Side-chain changes in a nanobody against an ERCC4 domain-containing protein

A histidine in a loop just past one of the target's helices was the landmark of this site, with three side chains of the starting nanobody resting against it. Beside it lay a largely nonpolar patch of leucine, proline, alanine, methionine, isoleucine and tyrosine. The target was an ERCC4 domain-containing protein, possibly just one domain of it. All structures and binding outcomes here were computed, with no affinity measurement behind them.

Target sequence: MKLAKYKACICEGSAEEAIMDVLIDNHLLIFEREEMLEEQVIRCREGKKFEEKYLRKGFMDKISVIRVLDSRRENFKISKAYENKVDVINVITAPEIEMLIIYNEGKYDDFKKSKLKPSDYCKRNHKMKEVKTYSFVKKYFSNPAILMDAIKKYYEMSRIPKGEYTLLDLINYNNS

Starting nanobody sequence: EVQLVESGGGLVQAGGSLRLSCVASGITLKDNNMAWYRQPPGNERDWVATIGIKATHSADSVKGRFTVSRDNAKNTLYLQMNSLEPEDTATYYCWDLRSMIWGQGTLVTVSS

In silico complex, binder last:
């Protein structure tokens, strides 16, 4: 994957934001925090608001907008005036990010028996009640080996459509 | 089998220096994203320094004091630790991203 000089890393939820912060702070991504707009993960759901805040000034180089999504249906529309300045890259986390934790805790069989959605299962389980919060996820995955193993297992079990990217596509295994 | 073996830890007085080594077998370290982490007694494992192809990175707490480097001919990762402080007391681990393998750790104790 080739990225522009500047990155805008956009997350739609606190859990995804925490995962991206762990990855970037442990230098596991193919880009560094200094290459990111505001040197932060950005919470921005709309392409128009992104344009107004970051593109309207007209003085930025090309930007790779990396959207970390738990839904394949959301659009991030950039107006025609800016389409040559922006590459939008969707990174899919479906099925839900809660599955990383359910699996890592050895709770998958119990989860399947429950017939619940992953998010509802986590809300009922006291150990997993806060699984969507930034602070829980940041601490839970503070060991990079645990996070990388969970990401790898998640995508091994997932059926990612052709042409869609995963978190593994952002991992800096080696630069050669 | 892939193995990472750390060495060079020990007892050192504050202000002193140590050089840690991480020797790999069963895998070539060249151009791998590799890192040093440390676990202070009774605490979580914290990131210390990372080496990749383009650049090295260090935690703010060790920046200017610790230098990570690699000798590809010896298949070895190094951590040069200078101006050691008691807060640097920890077990130091080497980690390879590609294999996701940790070494066994080497204990560094810094006395005041």
């Amino acid at each position: 994957m080739k990225l522009a000089k500047y990155k805008a890393c956009i997350c739609e939820g606190s859990a995804e934001e925490a995962i991206m912060d762990v990855l970037i702070d442990n230098h596991l991504l193919i880009f560094e925090r200094e290459e990111m707009l505001e040197e932060q993960v950005i919470r921005c759901r709309e392409g128009k608001k992104f344009e107004e805040k970051y593109l309207r000034k007209g003085f930025m180089d090309k930007i790779s907008v990396i959207r970390v999504l738990d839904s394949r249906r959301e659009n991030f529309k950039i107006s025609k005036a800016y389409e040559n300045k922006v590459d939008v890259i969707n990174v899919i986390t479906a099925p839900e990010i809660e599955m990383l934790i359910i699996y890592n805790e050895g709770k998958y069989d119990d989860f399947k028996k429950s017939k619940l959605k992953p998010s509802d299962y986590c809300k009922r389980n006291h150990k997993m009640k806060e699984v969507k919060t930034y602070s829980f996820v940041k601490k839970y995955f503070s060991n990079p080996a645990i996070l990388m193993d969970a990401i790898k297992k998640y995508y091994e079990m997932s059926r990612i459509p052709k042409g869609e990217y995963t978190l593994l596509d952002l991992i800096n295994y080696n630069n050669s | 089998e892939v193995q990472l073996v750390e060495s060079g830890g020990g007892l050192v007085q504050a202000g002193g220096s140590l050089r840690l080594s991480c020797v790999a077998s069963g895998i070539t370290l060249k151009d791998n994203n590799m890192a040093w982490y440390r676990q202070p007694p009774g605490n979580e494992r914290d990131w210390v320094a990372t080496i990749g192809i383009k650049a090295t990175h260090s935690a703010d707490s060790v920046k200017g004091r610790f230098t990570v480097s690699r000798d590809n001919a010896k298949n070895t990762l190094y951590l040069q630790m200078n101006s050691l402080e008691p807060e640097d007391t920890a077990t130091y681990y080497c980690w390879d991203l590609r294999s996701m393998i940790w070494g066994q750790g080497t204990l560094v104790t810094v006395s005041s």

Numbering runs sequentially along each chain and follows no antibody scheme. Each step made one change to the reference, meaning the best design up to that point, and a change was carried forward only if it improved on that design.

The first step changed H to Y at position 57, in the binder's CDR2. The histidine had packed against target H27 and E32 and hydrogen-bonded to E32. This was predicted to impair binding. Tyrosine kept those interactions, but binder T50 lost touch with target H27, and binder W95 with target P144. The larger ring may have nudged its neighbours out of place.

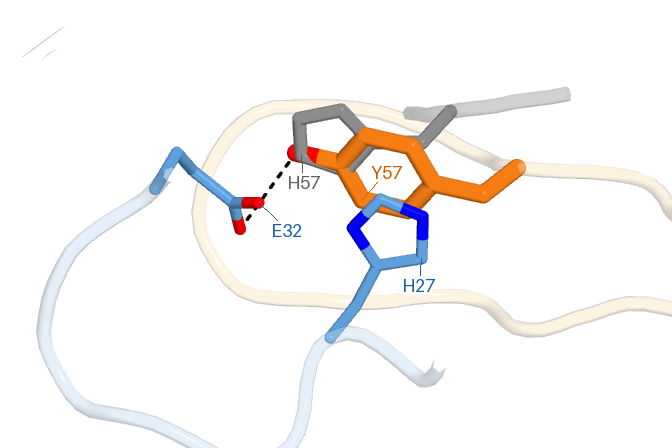
H to Y at position 57 beside target H27 and E32, with the old side chain gray, the new one orange and target residues blue. Each close-up shows one of several predicted models, with close polar atoms joined by dashes; a bond that most other predictions lack is treated as absent in the text.

Next came N to V at position 33 in CDR1, where the asparagine had hydrogen-bonded to the backbone of target H27. The change was predicted to be harmful, and the complex could not be modelled with confidence. Valine's side chain cannot make hydrogen bonds, so a polar anchor was probably lost.

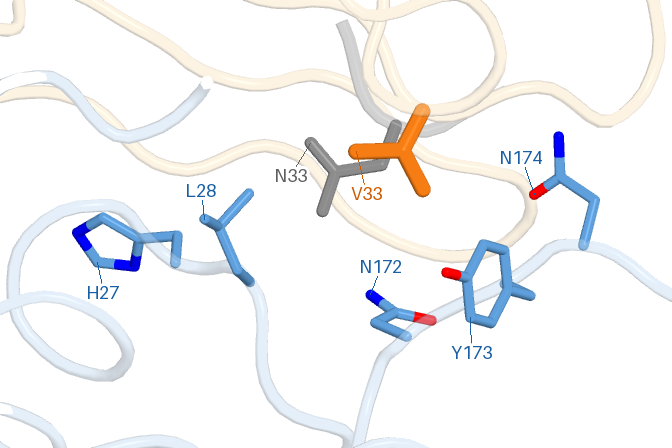
N to V at position 33, with target H27, L28, N172, Y173 and N174.

In CDR3, R to K at position 98 replaced an arginine that only grazed target Y173 and N174. It was predicted to be harmless but brought no gain. Lysine brushed the same two residues and kept the positive charge, which presumably left little to distinguish them.

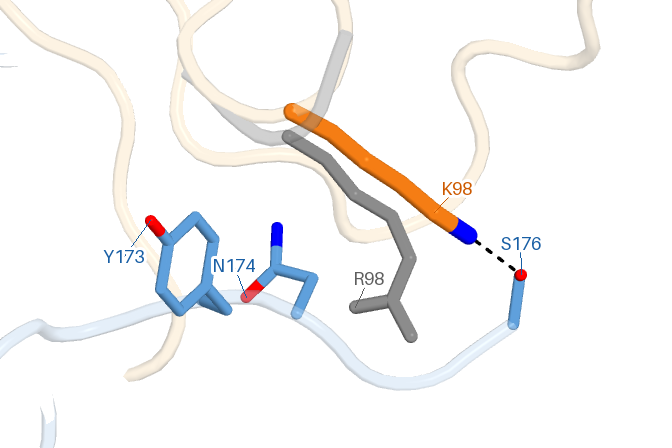
R to K at position 98, near target Y173, N174 and S176.

The neighbouring change was L to M at position 97. This CDR3 leucine had sat among target L28, M148, I171 and Y173. Methionine was predicted to be severely damaging, and no reliable binding arrangement emerged. Both residues are hydrophobic, so the patch may have needed leucine's compact, branched shape.

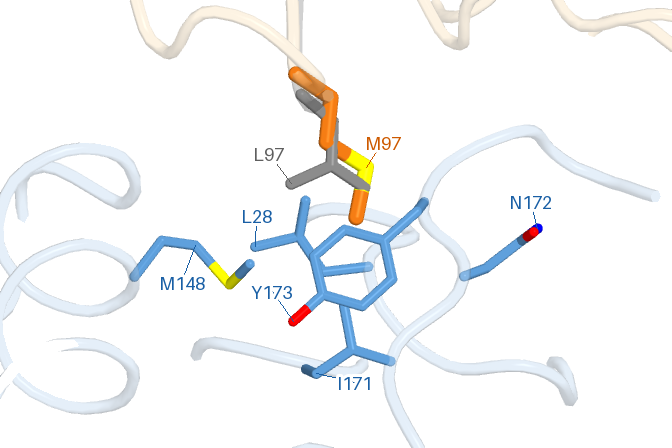
L to M at position 97, among target L28, M148, I171, N172 and Y173.

Back in CDR2, I to L at position 53 altered a side chain that had leaned on target N175. The swap was predicted to be tolerated, with no real shift either way. Leucine made no lasting contact with the target, suggesting that this touch at the rim had contributed little.

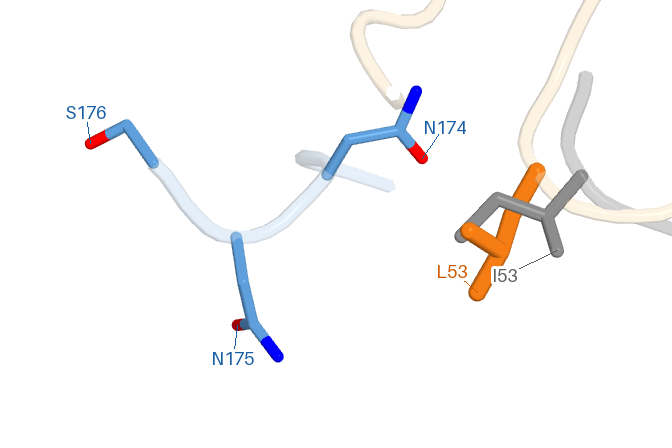
I to L at position 53, near target N174, N175 and S176.

The following step made G to K at position 52, a CDR2 glycine with no consistent target contact. It was predicted to improve binding, and K52 entered the reference. Lysine packed against target H27, hydrogen-bonded to the backbone of H27 and L29, and formed a salt bridge with E32. Its long chain apparently filled unused space and placed a positive charge among an acid and backbone carbonyls.

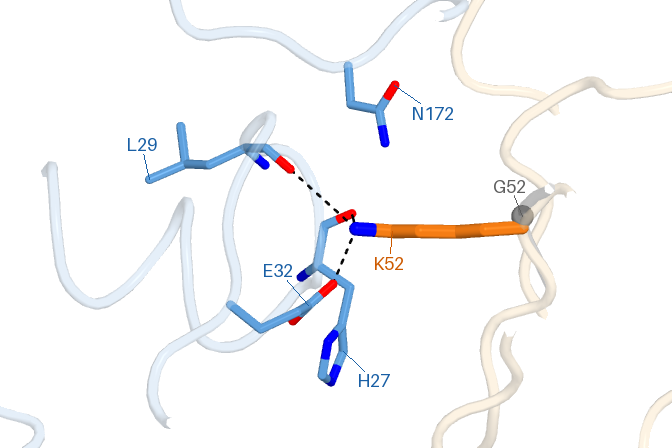
G to K at position 52, with target H27, L29, E32 and N172.

With K52 in place, W to V at position 95 replaced a CDR3 tryptophan that had covered target L28, P144 and A145. The predicted effect was harmful. Valine barely reached target M148, and the nanobody shifted. Binder R45 and M100 found new contacts with target P144 and I151, while binder N33 and T50 lost H27, and binder Y37 moved its hydrogen bond to the backbone of target N26. The broad ring had probably helped set the binder's orientation.

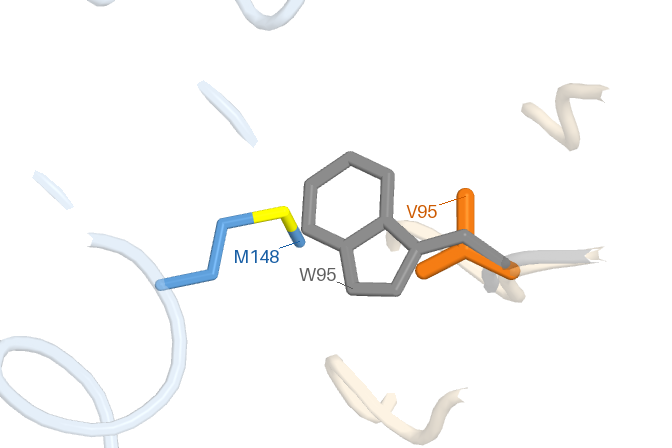
W to V at position 95 near target M148, with the old binder laid onto the new pose.

Then came L to F at position 97, again replacing the leucine against target L28, M148, I171 and Y173. Binding was predicted to be greatly impaired, and the model gave no trustworthy placement. A rigid aromatic ring may have been too bulky for the space.

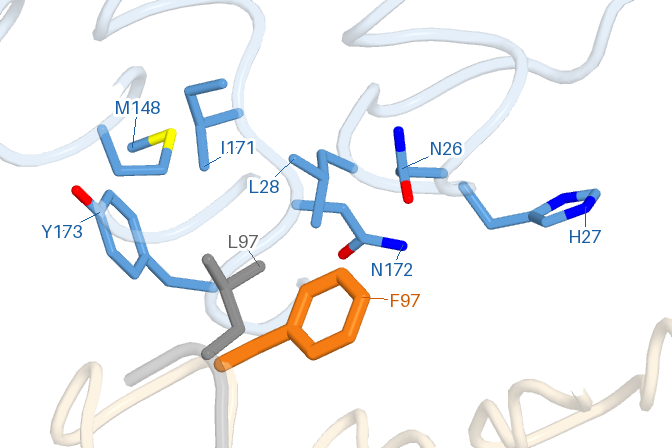
L to F at position 97, laid onto the earlier design's pose, with target residues including L28, M148, I171 and Y173.

R to S at position 98 shortened the side chain that had lightly touched target Y173 and N174. This was predicted to be damaging. Serine kept only a faint contact with Y173. Such weak contacts hardly explained the result, although lysine's earlier tolerance suggested that length or positive charge mattered.

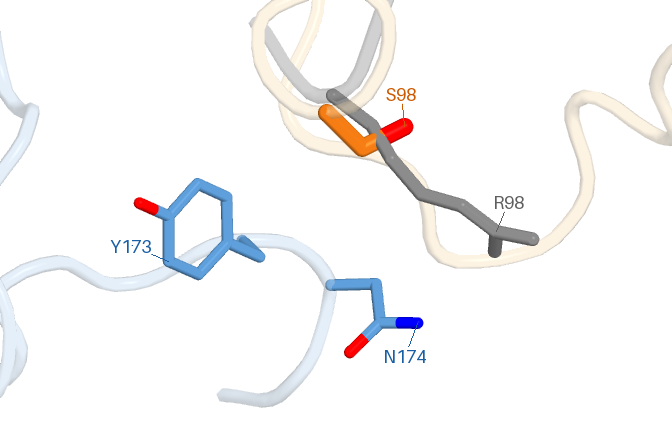
R to S at position 98, near target Y173 and N174.

Further along CDR3, M to W at position 100 replaced a methionine lying against M148, D149 and K152 on a target helix. It was predicted to be very harmful, leaving the binder's position uncertain. The large indole may have crowded this partly charged surface.

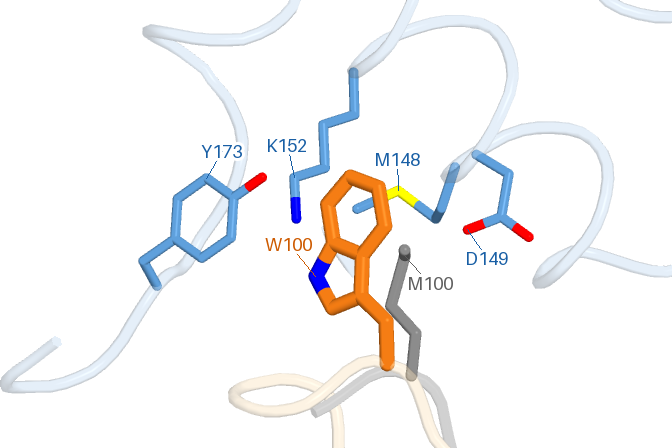
M to W at position 100, with target M148, D149, K152 and Y173.

N to R at position 33 replaced the asparagine bonded to the backbone of target H27. A large impairment of binding was predicted. Arginine itself hydrogen-bonded to the backbone of target N26 and H27 and packed on H27 and L28. However, binder K52 lost its packing on H27 and both backbone hydrogen bonds. The two long, positive side chains probably competed for one loop, so arginine's gains came at a neighbour's expense.

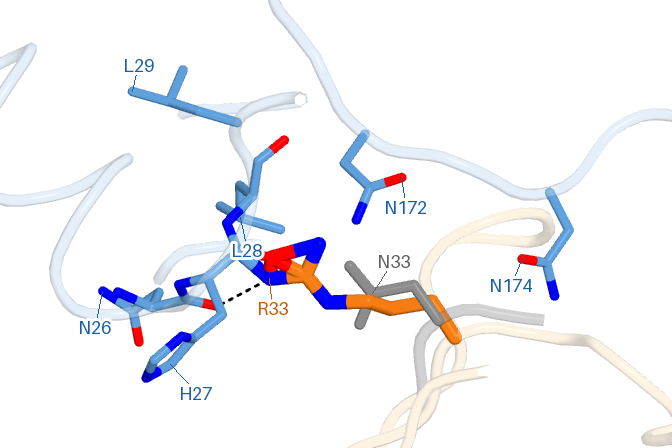
N to R at position 33, with target N26, H27, L28, L29, N172 and N174.

W to H at position 95 put a different ring in place of the tryptophan over target L28, P144 and A145. It was predicted to be highly damaging, and no dependable complex was obtained. Histidine is smaller and more polar. Taken with valine, it suggested that the position needed a large nonpolar face.

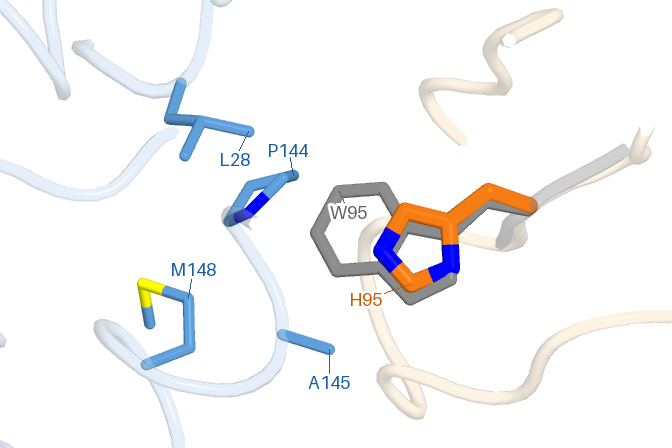
W to H at position 95, laid onto the earlier design's pose, with target L28, P144, A145 and M148.

L to M at position 97 was then repeated with K52 present, the leucine still touching target L28, M148, I171 and Y173. The prediction was again harmful, though less severely. Methionine retained only L28, and the binder moved. Its W95 traded target A145 for M148, while its N33 and Y37 lost their hydrogen bonds to target H27 and N26. A poor fit at this one position seemed to unsettle much of the interface.

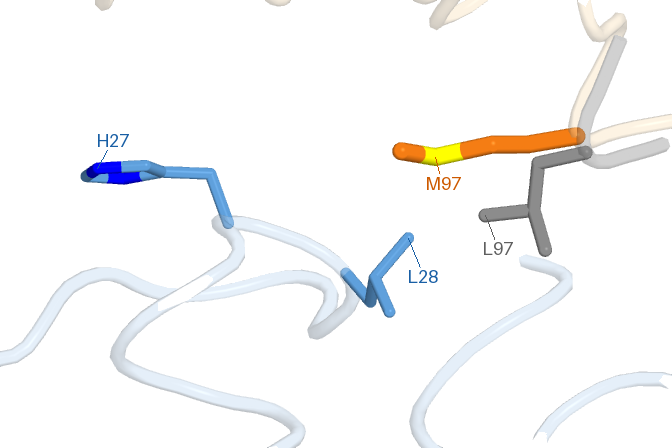
L to M at position 97 near target H27 and L28, with the old binder laid onto the new pose.

R to K at position 98 also returned, with the arginine still skimming target Y173 and N174. Once more it was predicted to be tolerated without benefit, and arginine stayed. Lysine made the same light contacts and another with target K152, consistent with either long, basic residue serving here.

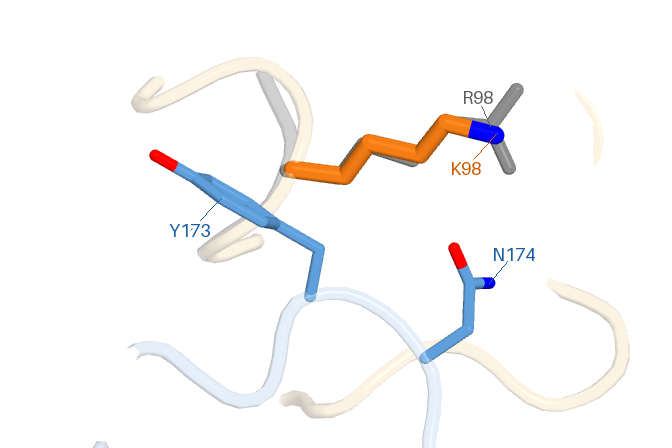
R to K at position 98, beside target Y173 and N174.

H to Y at position 57 was revisited in the K52 reference, where histidine packed on target H27 and E32 and hydrogen-bonded to E32. This time the change was predicted to be advantageous, and Y57 was carried forward. Tyrosine packed on both residues, without the hydrogen bond in this model and without the earlier losses elsewhere. The contacts did not explain the gain. Since the two backgrounds differed only at position 52, lysine may have steadied the region enough to accommodate the larger ring.

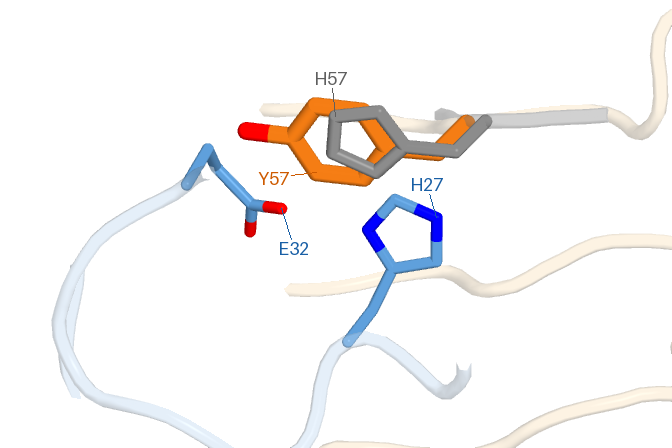
H to Y at position 57, beside target H27 and E32.

The next change was M to N at position 100, replacing the methionine against target M148, D149 and K152. It was predicted to be helpful, and N100 joined K52 and Y57 in the reference. Asparagine packed on target A145 and hydrogen-bonded to its backbone and to D149. New hydrogen bonds also linked the backbone of binder D31 to target N174, and binder R98 to the backbone of target Y173. In exchange, binder N33 lost a backbone hydrogen bond with Y173, K52 lost its bond to L29, and I53 left N175. A small amide probably suited this polar edge better than methionine or tryptophan, though the rearrangement may also have contributed.

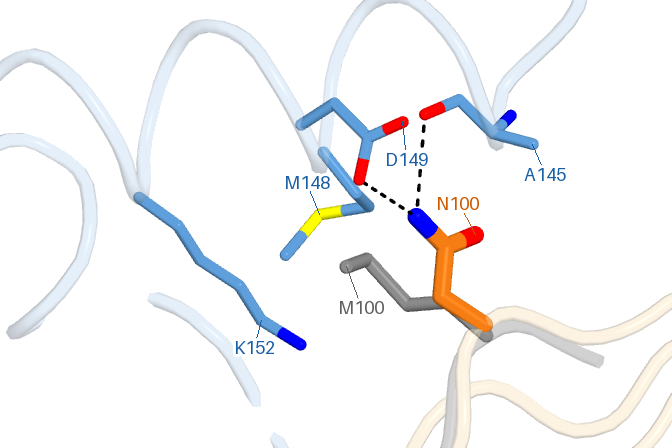
M to N at position 100, with target A145, M148, D149 and K152.

On that reference, L to F at position 97 again replaced the leucine among target L28, M148, I171 and Y173. It was predicted to impair binding. Phenylalanine reached only L28 and Y173. Binder R98 exchanged its hydrogen bond with the Y173 backbone for one with target N174, while binder D31 and I53 lost contact with N174. The ring apparently could not settle into the patch as leucine had.

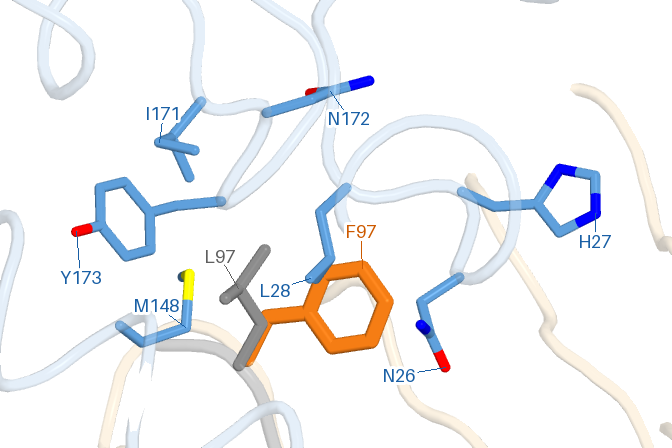
L to F at position 97, with target residues including L28, M148, I171 and Y173.

The best design overall therefore carried G to K at position 52, H to Y at position 57 and M to N at position 100. It was predicted to bind far better than the start, with a confidently modelled interface in which binder Y57 did hydrogen-bond to target E32.

Final nanobody sequence: EVQLVESGGGLVQAGGSLRLSCVASGITLKDNNMAWYRQPPGNERDWVATIKIKATYSADSVKGRFTVSRDNAKNTLYLQMNSLEPEDTATYYCWDLRSNIWGQGTLVTVSS

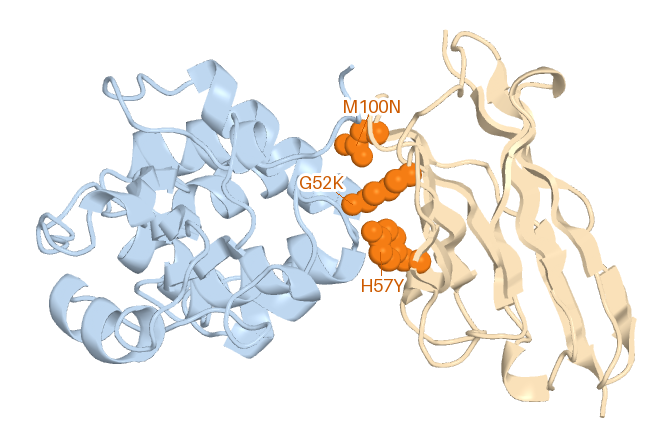
The whole final complex, with the target pale blue, the binder pale orange and the side chains that differ from the start as orange spheres.

For this target, the predictions favored a closely fitted hydrophobic centre: binder W95 over target L28, P144, A145 and M148, and binder L97 against L28, M148, I171 and Y173. Around target H27 and E32, they favored lysine at binder position 52, with tyrosine at 57 only once that lysine was present. Asparagine was preferred at binder position 33, where it ended up bonded to the backbone of target N172, and at 100, facing target A145 and D149. Position 98 favored a long, basic side chain, while 53 accepted isoleucine or leucine. Framework residues also contributed modelled contacts but were never varied: binder Y37 with target N26 and P144, E44 with K139, W47 with H27, and W102 with N143, P144 and A145.

The predictions argued against smaller residues at binder position 95, methionine or phenylalanine at 97, serine at 98, a bulky ring at 100, and valine or a competing arginine at 33. They favored adding polar contacts around the rim while keeping the fit of the hydrophobic centre intact.